# Side-chain replacements in an antibody Fv against a dinitrogenase cofactor biosynthesis domain protein

The target was a dinitrogenase iron-molybdenum cofactor biosynthesis domain-containing protein from the Terrabacteria group.

Target sequence: MKFAFLIMGDFNSTTDRAFIHNGQAQIIGVSNIQDATAVAKELYKDGIHCIELCGAFGEAGAKKIIDVTENKIPIGYITHLPEQYEVYKKFFNLNK

Starting Fv, numbered sequentially along each chain: VH: QVQLVESGPGRVKPSQTLSLTCTVSGDSIRNIFLSWNWIRQPAGKELEWIGRIGARGTTYYNPSLKSRVTISVDRSKNEFSLTLNSVTAADTAVYFCGRLLFVFGKDYWGQGTLVTVSS VL: AIQMTQSPSTLSASVGDRVTITCRASQDDYIIVAWYQQKPGKAPKLLIYDDSRLASGVPTRFSGSGSGTEFTLTISSLQPDDFASYYCQQQDNPFTFGRGTKVEIK

A model of the two together, with the target as the first chain:
């Protein structure tokens, strides 16, 4: 099984990659949704089995990744438990 | 509490360089997961996105302005800046800085600063 | 760059009316849309993000829908506080705003 986790930020998706267990799992920094879709297409063509997305993708971002992988592989994105909502809001300065 | 404040001259002469600084408090421009934006609005006209910069200095610019615009960060002061060269009267606008974070349902805008290009 | 064509440019309505504002993107390049409200002399206020999710503190009479190249902001029952200008924005590289829709009292 090959797995990739995409994280959104000020990254270069060519160089901001980390691999574990001989590339069976990898983490890739992507700069925006368009960069993420290009990376996802590449991974899909190369036989990736599952892509996980950081919370910055949201539902709409995840749907774009599902589309470019033809709805043929598992695509997930990070959400938060209700009891963590206030912790999350404080950490990201989302209050008021 | 996150706060963004624009500062710089309110008037710039034609053909000169417009320079603005956005001072950020309550958040860090070193945060790799955020990006920092400049937006402008001429009186009675639509919003125009100018560009953005990330923590590592990666920039994206509006193609219509790219030849004249530079955005930079000063990590020691927690600030980011806009430089627009060769200004004309068409560059007269209210300039906003912003932390735009669509996924989390919260963004932060400065109050805006009017820059007038006139002799 | 993707152009956002927003319609109508001006809309006259009465309190209680259902208001619909549309944004069309010039091409389907994996667009995600936000909607902003702006009152004179103020910075824009985020209403809708991620195509359809309400921003913090926004009344439920506001809703967003759409995908691909067609996106809609709906105000189910217009209130006095809702007379303002509305802008769509797409999250692409570069970001693009629509030209705005002014919602005026009839």

All structures and changes in binding described here were computed predictions, and none was checked by experiment.

## Heavy-chain G57R and light-chain I31Q

The first mutant combined heavy-chain G57R with light-chain I31Q and left predicted binding essentially unchanged. Heavy-chain residue 57, in CDR-H2, only grazed target D10 as either glycine or arginine. Light-chain residue 31, in CDR-L1, hydrogen-bonded to target K64 through its backbone, which probably explains why the bond survived a new side chain. Hydrogen bonds from heavy-chain R56 and light-chain D50 to the target backbone disappeared without evident net cost. The starting design remained the current lead.

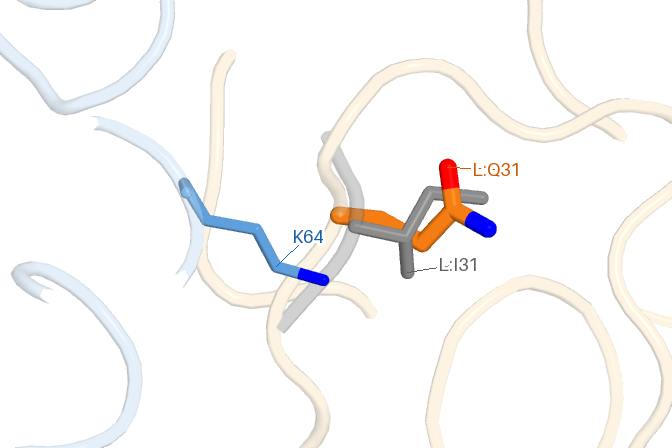
Light-chain I31Q beside target K64, with the old side chain in gray, the new one in orange and the target in blue. These views use one predicted model apiece and draw its polar contacts as dashes; only those that persist from model to model count as bonds in the text.

## Heavy-chain T58V and light-chain Y30W

Heavy-chain T58V with light-chain Y30W was predicted to weaken binding greatly. In the current lead, heavy-chain T58 hydrogen-bonded to target D10, and light-chain Y30 lay against the helical target residues T37, K64 and V68. The mutant could not be placed reliably, so its contacts were unknown. Valine lacks the threonine hydroxyl, and tryptophan may have been too bulky for the helical surface, but the two effects could not be separated.

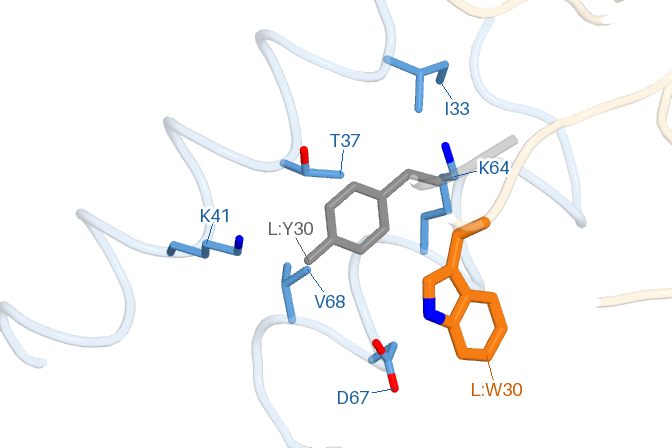
Light-chain Y30W among target I33, T37, K41, K64, D67 and V68.

## Light-chain Y30R and D51G

The mutant carrying light-chain Y30R and D51G came out behind in the prediction. It gave up the aromatic ring that had rested on target T37, K64 and V68, along with a CDR-L2 aspartate in marginal contact with target A60. No dependable model of the complex emerged. Loss of the ring was a plausible cause, although glycine might also have loosened CDR-L2.

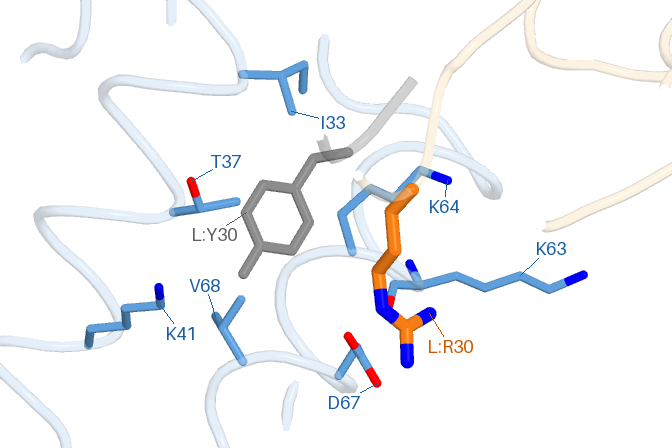
Light-chain Y30R, with the mutant superimposed on the earlier design's pose, near target I33, T37, K41, K63, K64, D67 and V68.

## Heavy-chain D27E

Heavy-chain D27E made no appreciable difference to predicted binding. This CDR-H1 residue sat at the edge of the interface and only brushed target N93. Glutamate kept the charge and added a methylene group, but the extra reach produced no closer contact, and the replacement was not retained.

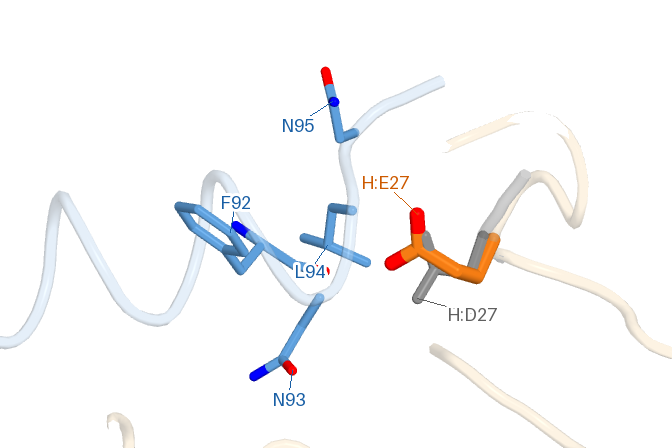
Heavy-chain D27E near target F92, N93, L94 and N95.

## Heavy-chain G54P and T58I

A large predicted loss followed the CDR-H2 replacements heavy-chain G54P and T58I. The glycine had made only glancing contact with target D10, while the threonine had hydrogen-bonded to it. The mutant's position on the target was too uncertain to interpret. Isoleucine cannot donate a side-chain hydrogen bond, and proline restricts the backbone and removes its NH, so either could have disturbed the loop around target D10.

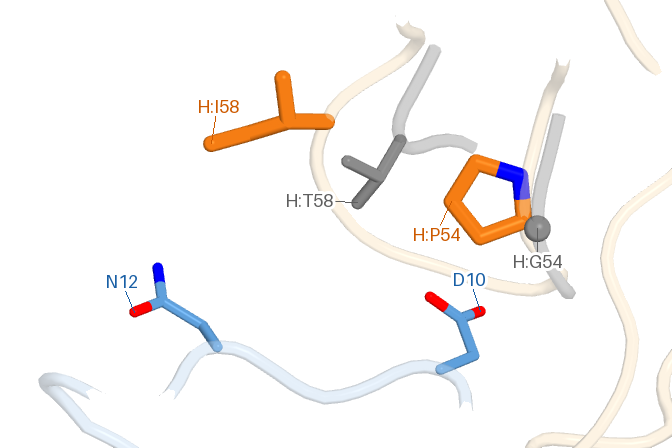
Heavy-chain T58I and G54P beside target D10 and N12.

## Heavy-chain I32W and Y108R

Together, heavy-chain I32W and Y108R fell far behind the current lead in the prediction. Heavy-chain I32, in CDR-H1, had nestled against target D10 and F11 and shared a backbone-to-backbone hydrogen bond with the aspartate. Heavy-chain Y108, in CDR-H3, had bonded to the backbone of target N93. The mutant gave no trustworthy binding geometry. A bulky indole may have pushed the paired backbones apart, but removal of the tyrosine could equally have contributed.

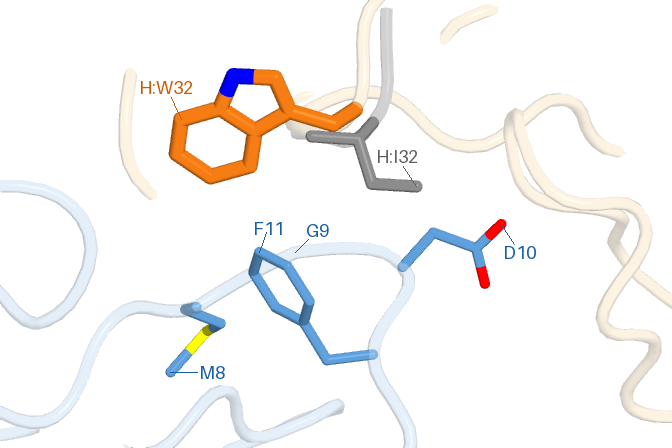
Heavy-chain I32W next to target M8, G9, D10 and F11.

## Heavy-chain F33I and light-chain I31D

Pairing heavy-chain F33I with light-chain I31D was predicted to weaken binding. The phenylalanine had rested against target F11, and the light-chain isoleucine had offered a backbone hydrogen bond to target K64. New contacts could not be assigned with confidence. Because light-chain position 31 had accepted glutamine, loss of the contact between aromatic residues seemed the likelier cause, although a cost from the added charge was not excluded.

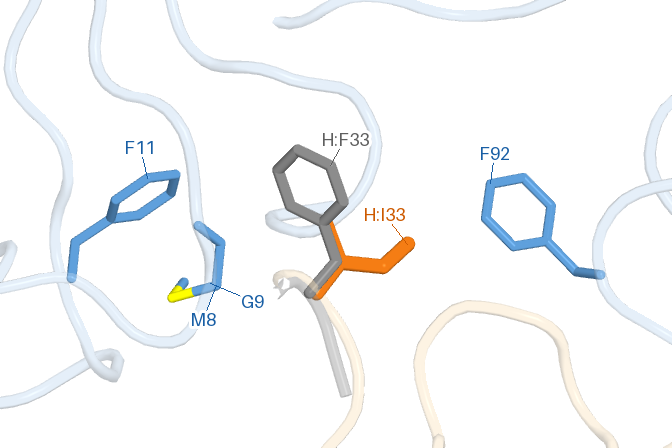
Heavy-chain F33I with target M8, G9, F11 and F92.

## Heavy-chain F104M

Heavy-chain F104M came out level with the current lead in the prediction and was not carried forward. The CDR-H3 phenylalanine had contacted target Y88, F92 and L94, whereas methionine reached only target F92. A flexible hydrophobic side chain therefore appeared sufficient here, despite covering less of the patch.

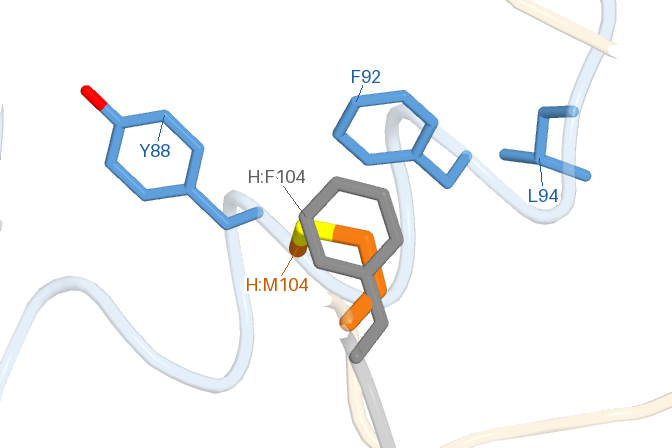
Heavy-chain F104M facing target Y88, F92 and L94.

## Heavy-chain F104L and light-chain Y30R

Heavy-chain F104L with light-chain Y30R produced a predicted loss. Leucine preserved the contacts with target Y88, F92 and L94. Arginine stayed against target K64 but left target T37 and V68, instead touching target D67 and hydrogen-bonding to the backbone of target K63. This suggested that the new polar contacts were a poor substitute for the tyrosine ring. The earlier light-chain Y30R mutant fitted that reading, though neither isolated the replacement.

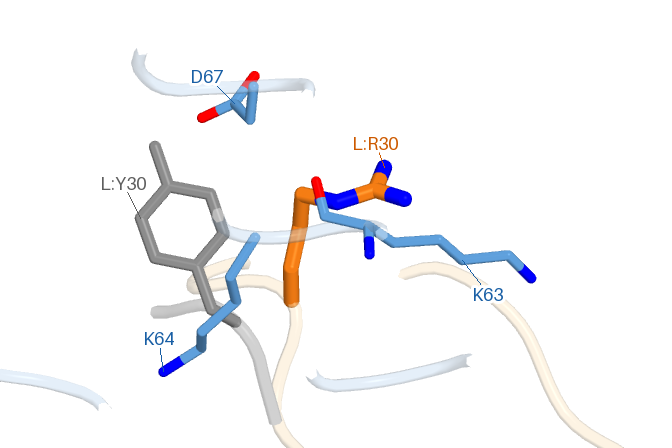
Light-chain Y30R, with the old binder superimposed on the new pose, near target K63, K64 and D67.

## Heavy-chain A55G and light-chain Q91N

Heavy-chain A55G with light-chain Q91N was predicted to strengthen binding, and this mutant became the current lead. Heavy-chain residue 55 kept its backbone hydrogen bond to target D10, and the backbones of heavy-chain G57 and T58 now bonded to the same aspartate. Glycine may have let CDR-H2 curl more closely around it.

In CDR-L3, light-chain Q91 had made no persistent contact, whereas the shorter asparagine hydrogen-bonded to target Q34. Heavy-chain F104 also gained contact with target A56. Either replacement, or both, could have accounted for the result.

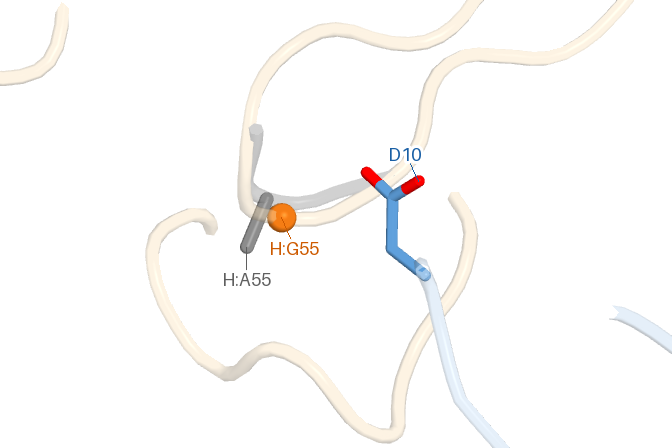
Heavy-chain A55G beside target D10.

## Heavy-chain V103G

Heavy-chain V103G gave a predicted gain and was added to the current lead. Valine at this CDR-H3 position had leaned on target A56, which glycine scarcely reached, and a salt bridge between light-chain R53 and target E59 was also lost. The contacts therefore did not explain the gain. Greater backbone freedom in the loop was one possibility.

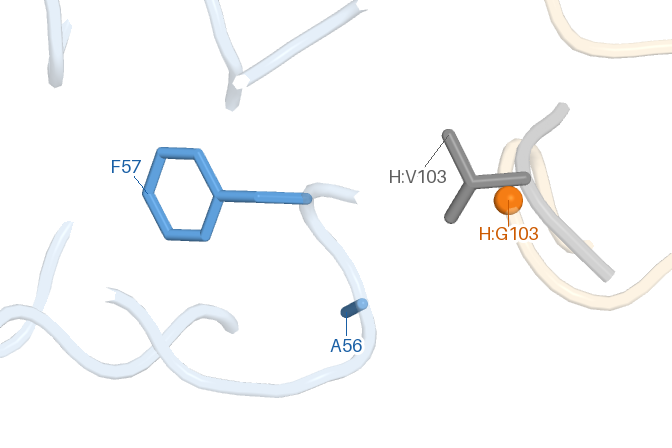
Heavy-chain V103G near target A56 and F57.

## Heavy-chain L100Y and F104Y

With heavy-chain L100Y and F104Y, the mutant came out ahead in the prediction and took over as the current lead. Heavy-chain residue 100 had no stable target contact before or after. Heavy-chain F104 had by then been touching target A56 and L94, and tyrosine kept only the latter.

The new contacts arose at neighboring positions: heavy-chain L101 met target F92, and heavy-chain F102 met target M8 and G9. Hydrogen bonds were lost from heavy-chain R56 and R99 to the backbones of target D10 and N93, respectively, and from the heavy-chain T58 backbone to target D10. The pair may have reshaped CDR-H3 so that closer packing outweighed those losses.

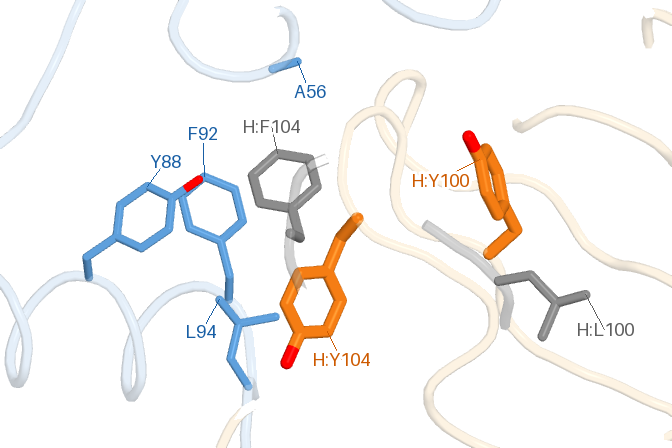
Heavy-chain F104Y and L100Y with target A56, Y88, F92 and L94.

## Light-chain I32M

Predicted binding held steady with light-chain I32M, so the current lead kept its isoleucine. That CDR-L1 residue contacted target I33 and A60, and methionine extended the footprint to target G61 and K64. Light-chain Y30 also acquired a hydrogen bond to target D67. The added contacts brought no evident benefit, perhaps because ordering a flexible side chain carries its own cost.

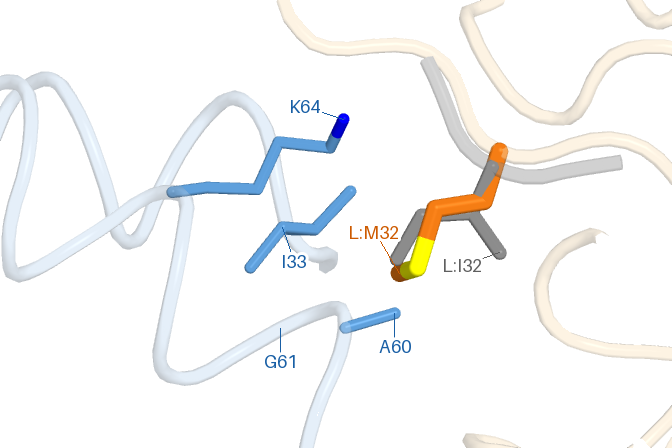
Light-chain I32M among target I33, A60, G61 and K64.

## Light-chain N91L

Light-chain N91L was predicted to weaken binding. Asparagine had hydrogen-bonded to target Q34, whereas leucine, similar in size but nonpolar, hardly met that residue. This single replacement supported a role for the amide hydrogen bond, although it did not establish how much of the earlier predicted gain came from light-chain Q91N.

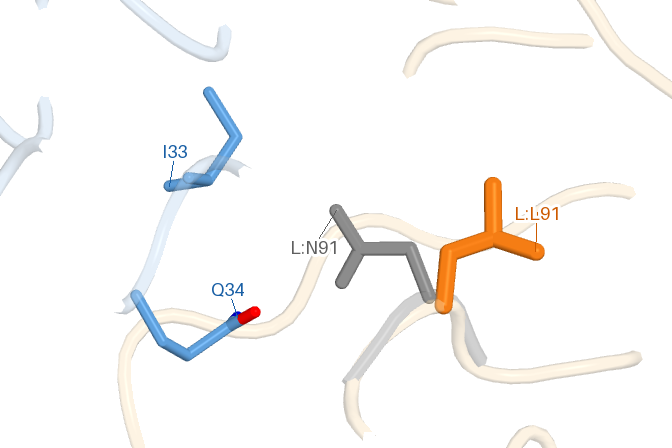
Light-chain N91L beside target I33 and Q34.

## Heavy-chain Y108E and light-chain Y30L

The combination of heavy-chain Y108E and light-chain Y30L came out behind in the prediction. Heavy-chain Y108 had lain against target N93 and K96 and bonded to the backbone of the former, and glutamate exchanged all of this for a hydrogen bond to target N95. Leucine at light-chain position 30 kept a backbone hydrogen bond to target Q34 and contact with target T37 and K64, but no longer reached target V68. Heavy-chain R56 regained its bond to the target D10 backbone. Reduced packing at either tyrosine site could have caused the loss.

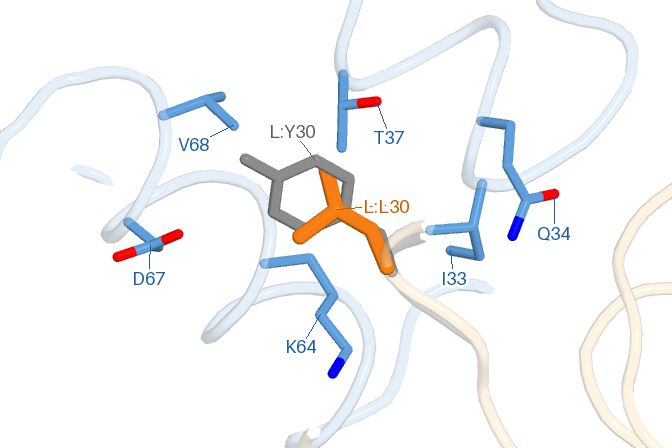
Light-chain Y30L among target I33, Q34, T37, K64, D67 and V68.

## Retained replacements and interface preferences

The best design overall carried heavy-chain A55G, L100Y, V103G and F104Y with light-chain Q91N. It came out far ahead of the starting Fv in the prediction, and its interface was modelled with confidence.

Final Fv: VH: QVQLVESGPGRVKPSQTLSLTCTVSGDSIRNIFLSWNWIRQPAGKELEWIGRIGGRGTTYYNPSLKSRVTISVDRSKNEFSLTLNSVTAADTAVYFCGRYLFGYGKDYWGQGTLVTVSS VL: AIQMTQSPSTLSASVGDRVTITCRASQDDYIIVAWYQQKPGKAPKLLIYDDSRLASGVPTRFSGSGSGTEFTLTISSLQPDDFASYYCQQNDNPFTFGRGTKVEIK

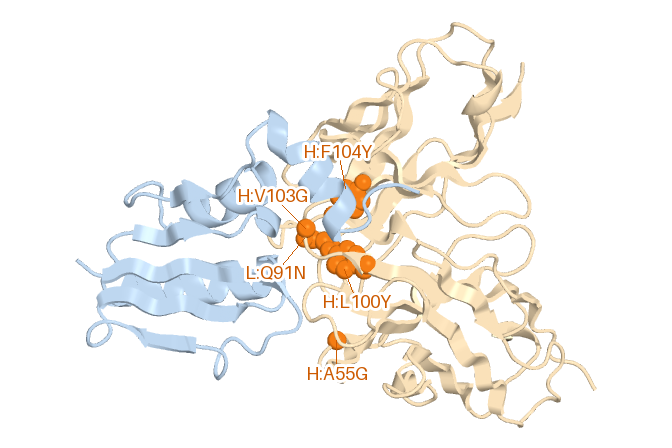
The whole final complex, with the target in pale blue, the binder in pale orange and side chains that differ from the start as orange spheres.

Around target D10, the predictions favored a CDR-H2 loop able to hydrogen-bond through the backbone of heavy-chain residues 55 to 57 and the hydroxyl of heavy-chain T58, while heavy-chain R56 formed a salt bridge with target D16. Nonpolar side chains covered the adjacent surface, with heavy-chain I32 and F33 on target F11 and heavy-chain F102 on target M8 to D10. The target segment from F92 to K96 was met by heavy-chain L101, Y104 and Y108. Heavy-chain position 104 accepted aromatic or flexible hydrophobic residues, and glycine was preferred to valine at heavy-chain position 103.

Against the target helices, the predictions favored tyrosine at light-chain position 30, a medium-sized hydrophobic residue at light-chain position 32, and a short amide at light-chain position 91 to bond with target Q34. They argued against leucine at that last site. Less certainly, because the evidence came from paired replacements, they also argued against removing the heavy-chain T58 hydroxyl, placing proline at heavy-chain position 54, enlarging heavy-chain I32 to tryptophan, or replacing heavy-chain F33, heavy-chain Y108 or light-chain Y30.